A phenylalanine on a helix near the C terminus marked one end of the binding site on bacterial fluoroacetyl-CoA thioesterase. From there the site ran along an exposed strand edge and the helix beside it. Every structure here was computed, and the effect of each replacement was inferred from those predictions rather than measured.

Target sequence: MLEKGLTCQSRTVVAADNTAAEMGSGDLPVFATPAMVALMENAAMRAVAAALPAGSTTVGAEMNVTHIKPSGAGAEITATAVLAEVEGRKLTFNVGARDAEGMIGEGVHIRYIVDREKFMSKVK

Starting design, a 66-residue minibinder: MYRVTVRVTVTEPDEDDPKIEIETTRERSAEGDSLDELQKKGRKAMFELMGGAIGNARFKIIYTYE

The two are predicted to dock like this:
């Protein structure tokens, strides 16, 4: 059932492929902001996946977050998404991310429920 | 052909006067033939726009499909 409070966590470890140095916009070997965003989106998508109608999925529409603390190579990052509102097809999640020392980012993520076939026919 | 557009707005304090916020917006589009492909390309565009950005900042990322 699609209800407020559905939640999921997704985890990653900071490594060469998700640091700012490897992504070319900084030279520090720390966890990159877009990697944090992707992890939060994954958690939100998974939190509701089993509650969706057959043939439906969700698409991300908005992420509004802060990234406030660097995490070095080897750190384990955990993103948590909690479904906070359901307004028709619009799903609003509270999202957060933590490393071993505490919170590294938080915010709000919006996804929309879409029927896979109807979505593609409308964009044509 | 279907299209996803990703817009990233970063808001961060000015280095000289932290009471002033600096806001910058960048945008990138990609095309695909399926929802799955559009979502993958949208994520790639988001990564390219932000690169390895990190810092004491607020980020607003908007995805538009057409």
């Amino acid at each position: 059932m699609l209800e407020k409070g559905l939640t999921c966590q997704s985890r990653t470890v900071v490594a060469a492929d998700n640091t700012a140095a490897e992504m070319g916009s900084g030279d520090l070997p720390v966890f990159a902001t877009p990697a944090m965003v992707a992890l939060m989106e994954n958690a939100a998508m998974r939190a509701v996946a089993a509650a969706l109608p057959a043939g439906s999925t969700t698409v991300g529409a908005e992420m509004n977050v802060t990234h406030i603390k660097p995490s070095g190579a080897g750190a384990e990052i955990t993103a948590t998404a909690v479904l906070a509102e359901v307004e028709g097809r619009k799903l609003t999640f509270n999202v957060g991310a933590r490393d071993a020392e505490g919170m590294i980012g938080e915010g709000v993520h919006i996804r929309y429920i879409v029927d896979r076939e109807k979505f593609m026919s409308k964009v044509k | 052909m279907y299209r996803v557009t990703v817009r990233v707005t970063v808001t961060e304090p000015d280095e000289d006067d932290p009471k002033i916020e600096i806001e910058t917006t960048r945008e990138r589009s990609a095309e695909g033939d399926s929802l799955d492909e559009l979502q993958k390309k949208g994520r790639k565009a988001m990564f390219e726009l932000m690169g390895g950005a990190i810092g004491n900042a607020r980020f607003k990322i908007i995805y538009t499909y057409e």

The binder's third strand paired with the target's edge strand at Ala61, Met63 and Val65, while the binder's helix lay against the target's Pro34, Val37 and Ala38.

The first mutant was Ala53Gln, in the loop after the binder's helix, where the alanine hydrogen-bonded through its backbone to the target's Thr33. Interaction with the target was predicted to be unaffected. Glutamine made the same bonds, so the side chain probably mattered little, and the starting design remained the running best.

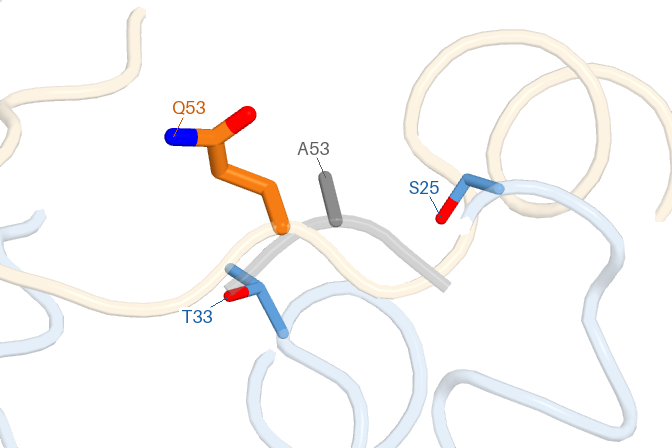
Ala53Gln near the target's Ser25 and Thr33, with the old side chain gray, the new one orange and target residues blue. Dashes in these pictures mark polar contacts in a single prediction; the text goes by what most predictions agree on, which may be fewer bonds.

Tyr2Phe/Lys60Glu changed two binder strands. Tyr2 had rested on the target's Met120, Val123 and Lys124, while Lys60 only grazed target residues 62 to 64. The modelled interaction lost a great deal of strength against the running best. The pose shifted, Phe2 settled on the target's Phe119 and Val123, and Glu60 met its Asn64. The binder's Asp36 also lost its salt bridge to the target's Arg116. That rearrangement may explain the loss, but this pair alone could not assign it to either replacement.

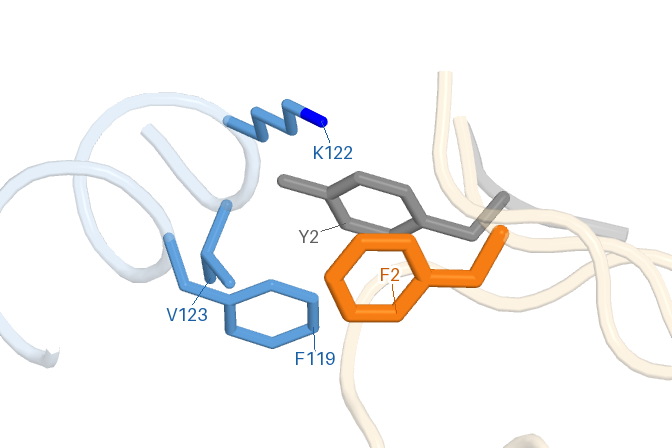
Tyr2Phe near the target's Phe119, Lys122 and Val123, with the old binder laid onto the new pose.

Ile54Leu altered a loop residue that leaned on the target's Val30. The mutant was expected to bind about as well as the running best, which stayed in place. Leucine merely brushed the target's Thr33, and binder Ala53 lost a backbone bond there, suggesting that these loop contacts contributed little.

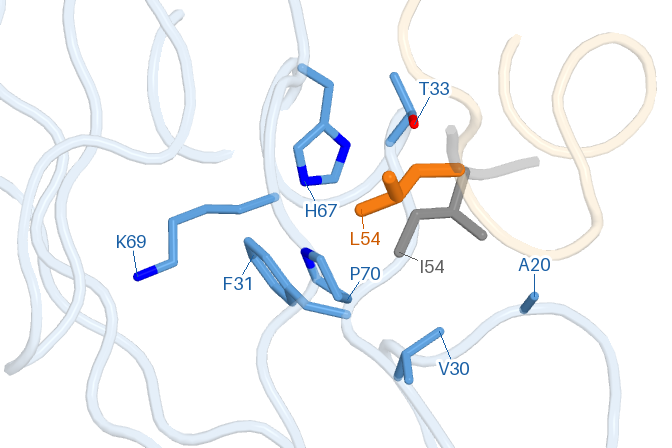
Ile54Leu with the target's Val30, Thr33 and His67.

In Asp33Asn/Gly55Asp, the aspartate had been at the fringe of the target's Met120, and the glycine at the fringe of its Thr33, His67 and Ile68. The prediction was essentially unchanged, and neither replacement was kept. Both new residues stayed peripheral, which probably explains the tolerance, although binder residues 53, 54 and 58 gave up contacts.

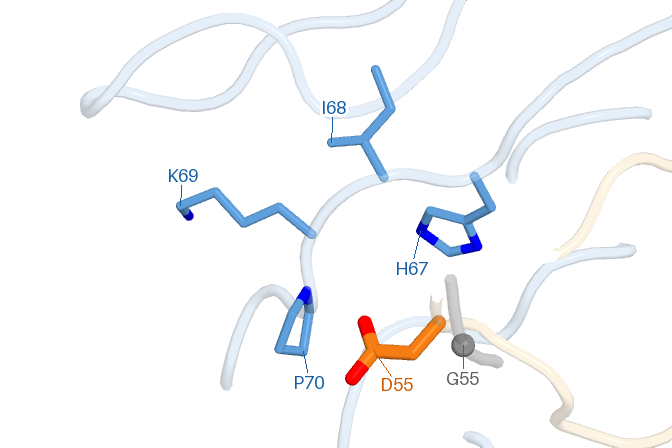
Gly55Asp beside the target's His67, Ile68, Lys69 and Pro70.

Tyr2Arg returned to the tyrosine lying on the target's Met120, Val123 and Lys124. The computed interaction gained strength, and this became the running best. Arginine lay along the target's Phe119, Met120 and Lys122 and hydrogen-bonded to the backbone of Phe119. Carbonyls near a helix's C-terminal end often lack partners, so a long, positively charged donor plausibly suited this spot better than a ring.

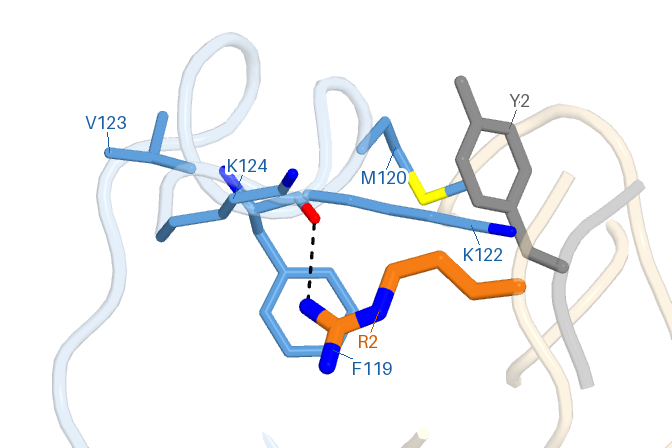
Tyr2Arg with target residues Phe119 through Lys124.

Ile61Tyr fell in the middle of the binder's pairing strand, where isoleucine sat against the target's Val37 and Met63 and shared backbone bonds with the latter. The mutant was predicted to bind far less tightly than the running best. Tyrosine kept those contacts and even hydrogen-bonded to the target's Glu41, but the binder's Met46 lost the target's Pro34 and its Phe47 lost Ala35. The ring was probably too bulky and disturbed the seating of the helix.

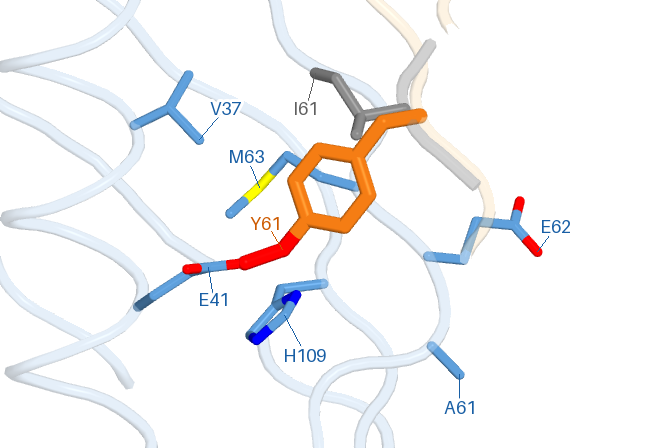
Ile61Tyr among the target's Val37, Glu41 and Met63.

Arg43Trp/Tyr63Phe replaced a helix arginine that scarcely reached the target's Ala38, and a strand tyrosine that covered its Gly60 and Ala61 and hydrogen-bonded to its Glu41. Interaction was disfavoured in the prediction. Trp43 spread over the target's Val37, Ala38 and Glu41, while Phe63 kept its packing and backbone pairing but lost the Glu41 bond. Crowding a carboxylate while removing its partner could be costly, though the two effects were not separated.

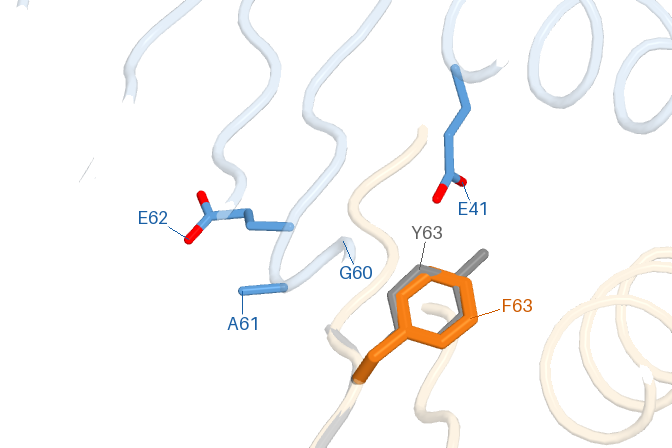
Tyr63Phe with the target's Glu41, Gly60 and Ala61.

Phe47Leu changed a binder helix residue that spanned the target's Met23, Pro34, Ala35 and Ala38. The predicted interaction weakened against the running best. Leucine reached only Pro34, so this shallow hydrophobic patch seemed to need the breadth of a ring.

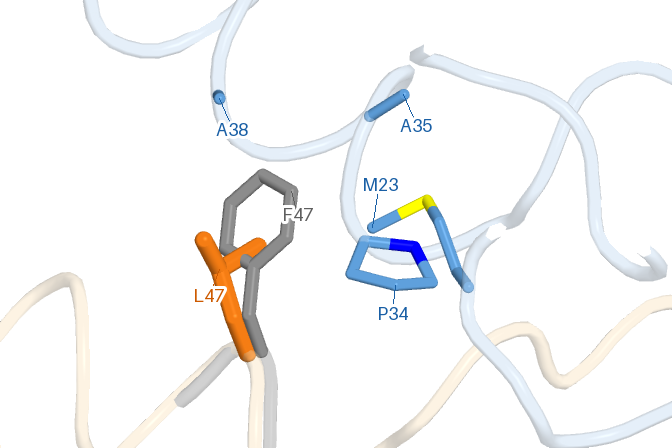
Phe47Leu over the target's Met23, Pro34, Ala35 and Ala38.

Ser34Pro came just before the binder's helix, at a serine that made only glancing contact with the target's Met120. Expected binding fell far below that of the running best. Proline was just as peripheral, but the binder's Arg2 lost Met120, and its residues 55 and 56 lost backbone bonds to the target. A serine in this position often caps a helix with its hydroxyl, which proline cannot do, so the damage may have begun within the binder.

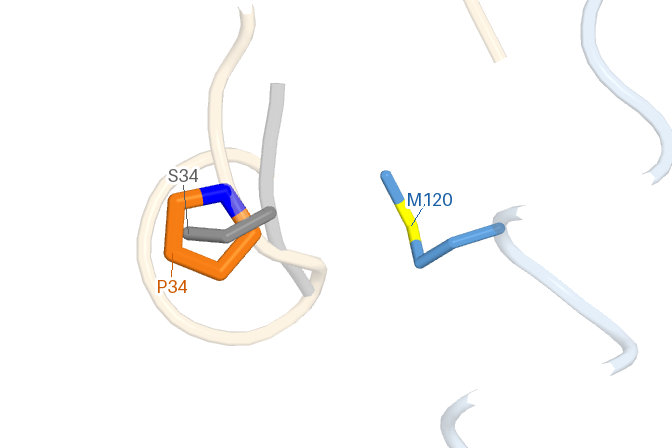
Ser34Pro next to the target's Met120.

Glu31Leu/Ala57Gly combined a strand residue that had no steady target contact with a loop alanine whose backbone paired with the target's His67. The prediction favoured this mutant, and both replacements were carried forward. Leu31 stayed clear of the target and Gly57 kept the pairing. The binder's Phe59 now touched His67, while its Arg2 let go of the target's Lys122. Glycine may have let the loop settle, but neither replacement was tested alone.

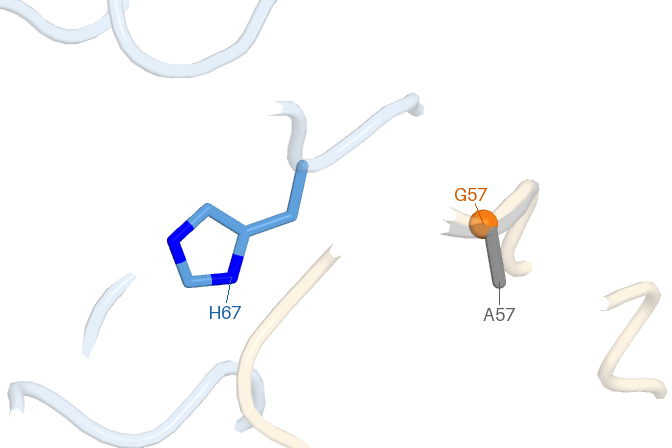
Ala57Gly beside the target's His67.

Ser34Thr revisited the serine at the margin of the target's Met120. The modelled interaction kept the strength of the running best, and serine was retained. Threonine was equally marginal, but it also has a hydroxyl able to cap a helix, which fitted the capping explanation.

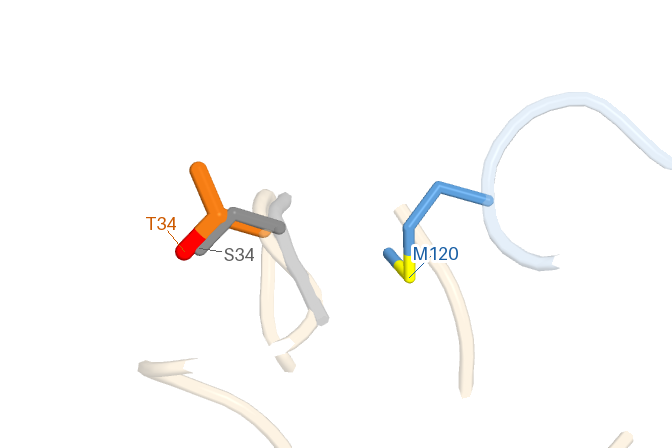
Ser34Thr next to the target's Met120.

Phe59Tyr altered the binder ring that lay against the target's Thr33 and His67, at a residue backbone-paired with its Val65. The mutant was expected to bind more tightly and became the running best. Tyrosine kept the same partners and made no new hydrogen bond, while binder residues 53 and 54 lost contacts. A hydroxyl might suit these polar neighbours, but the contacts did not explain the gain.

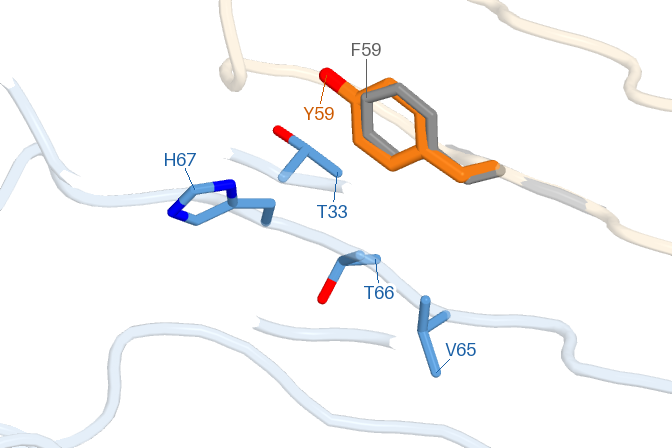
Phe59Tyr with the target's Thr33, Val65, Thr66 and His67.

Lys60Glu was then made alone, at the lysine skimming the target's Glu62, Met63 and Asn64. Predicted interaction was about the same, and lysine stayed. Glutamate lay against Asn64 and near the like-charged Glu62, with any repulsion perhaps softened by solvent. This pointed to Tyr2Phe, or the combination, as the source of the earlier loss, although the background had since changed.

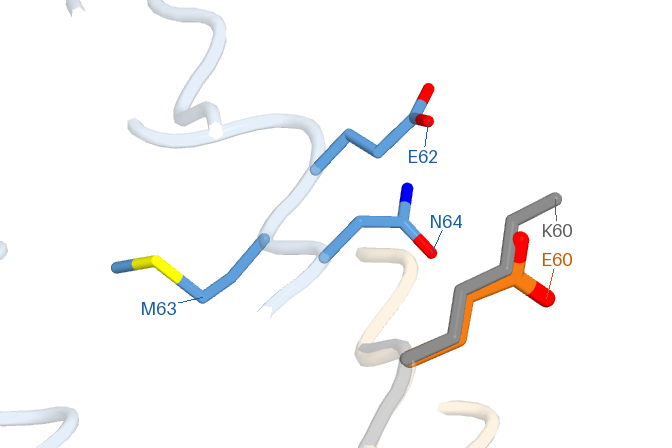
Lys60Glu opposite the target's Glu62, Met63 and Asn64.

Tyr65Arg, at the end of the binder's pairing strand, replaced a ring resting on the target's Val59 and Phe119. The computed interaction held its strength without displacing the running best. Arginine kept both contacts and added a hydrogen bond to the backbone of the target's Gly60. Its long chain and that bond apparently made up for the ring.

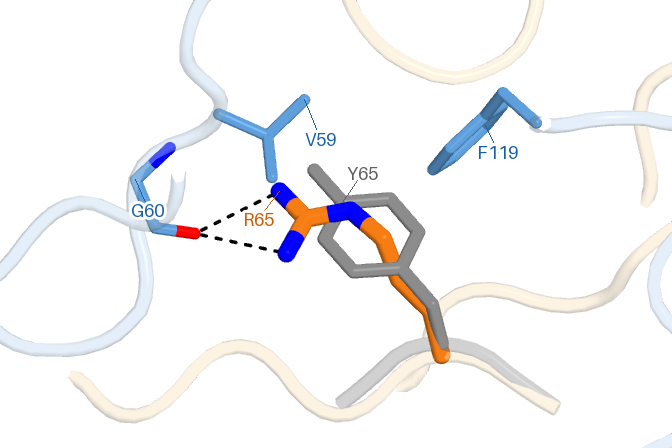
Tyr65Arg with the target's Val59, Gly60 and Phe119.

Gly55Val placed a branched side chain on the loop glycine that hovered near the target's Thr33, His67 and Ile68. The mutant was predicted to bind less tightly than the running best. Valine pressed against the target's Ile68, Lys69 and Pro70, but the binder's Tyr59 lost His67. Since aspartate had been tolerated in an earlier double mutant, the trouble may have been branching close to the backbone rather than the loss of glycine.

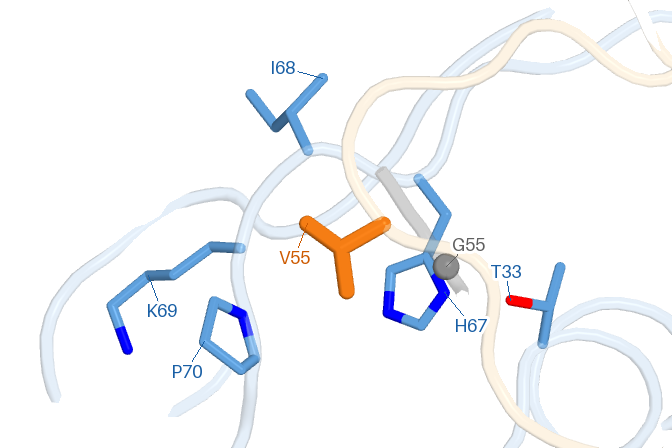
Gly55Val against the target's His67, Ile68, Lys69 and Pro70.

Gly52Tyr changed another loop glycine, this one just within reach of the target's Ser25. The predicted interaction was unaffected, and the replacement was not kept. The ring hardly engaged the target, although the binder's Ala53 gained a backbone bond to Ser25. There seemed to be room here but little to grip.

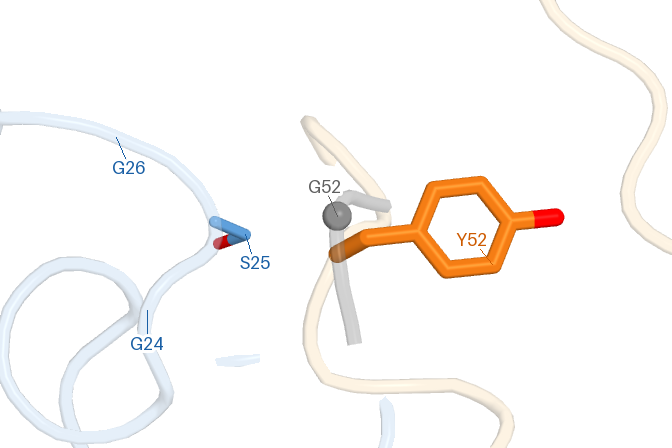
Gly52Tyr near the target's Gly24, Ser25 and Gly26.

Ser34Tyr put a ring in place of the serine bordering the target's Met120. The modelled interaction lost much of its strength. The mutant could not be placed reliably on the target, so its contacts could not be read. Tyrosine's hydroxyl is too far from the backbone to cap the helix, again consistent with a need for a small capping residue.

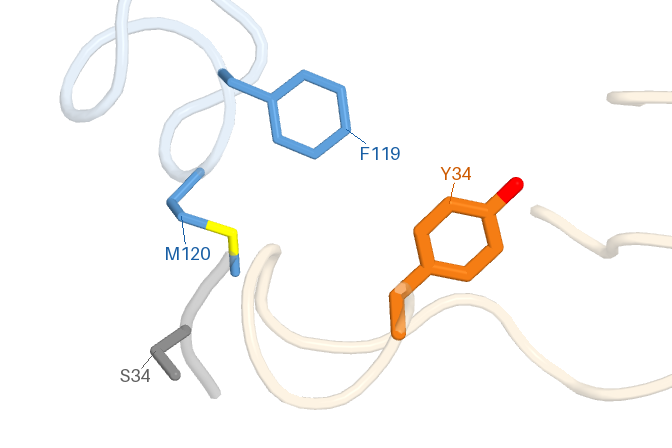
Ser34Tyr near the target's Phe119 and Met120, with the mutant laid onto the earlier design's pose.

The best design overall was Tyr2Arg/Glu31Leu/Ala57Gly/Phe59Tyr. It was predicted to bind far better than the start, with a confidently modelled interface.

Final sequence: MRRVTVRVTVTEPDEDDPKIEIETTRERSALGDSLDELQKKGRKAMFELMGGAIGNGRYKIIYTYE

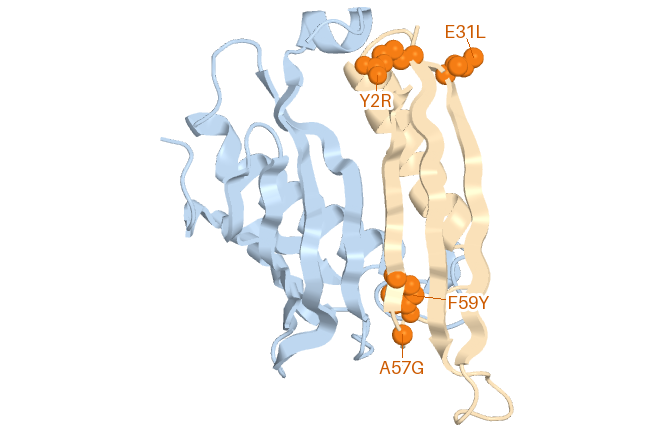
The final complex, with the target pale blue, the binder pale orange and the side chains that differ from the start as orange spheres.

The predictions favoured a binder that paired its backbone with the target's Ala61, Met63, Val65 and His67 and covered the neighbouring helix with hydrophobic side chains. On the binder, that meant a compact aliphatic residue at 61, a broad ring at 47, tyrosine at 59 and probably a hydrogen-bond donor at 63 for the target's Glu41. Around the target's Phe119, they favoured arginine at binder position 2 and accepted tyrosine or arginine at 65. The binder's Leu35, Asp36, Gln39, Met46 and Met50 also carried the interface but were never varied.

Binder positions 52 to 54 and 60 tolerated the changes tried, whereas position 34 appeared to need serine or threonine despite hardly meeting the target. The predictions argued against proline or tyrosine there, tyrosine at 61, leucine at 47 and valine at 55. Added contacts tended not to help when they came at the expense of existing packing.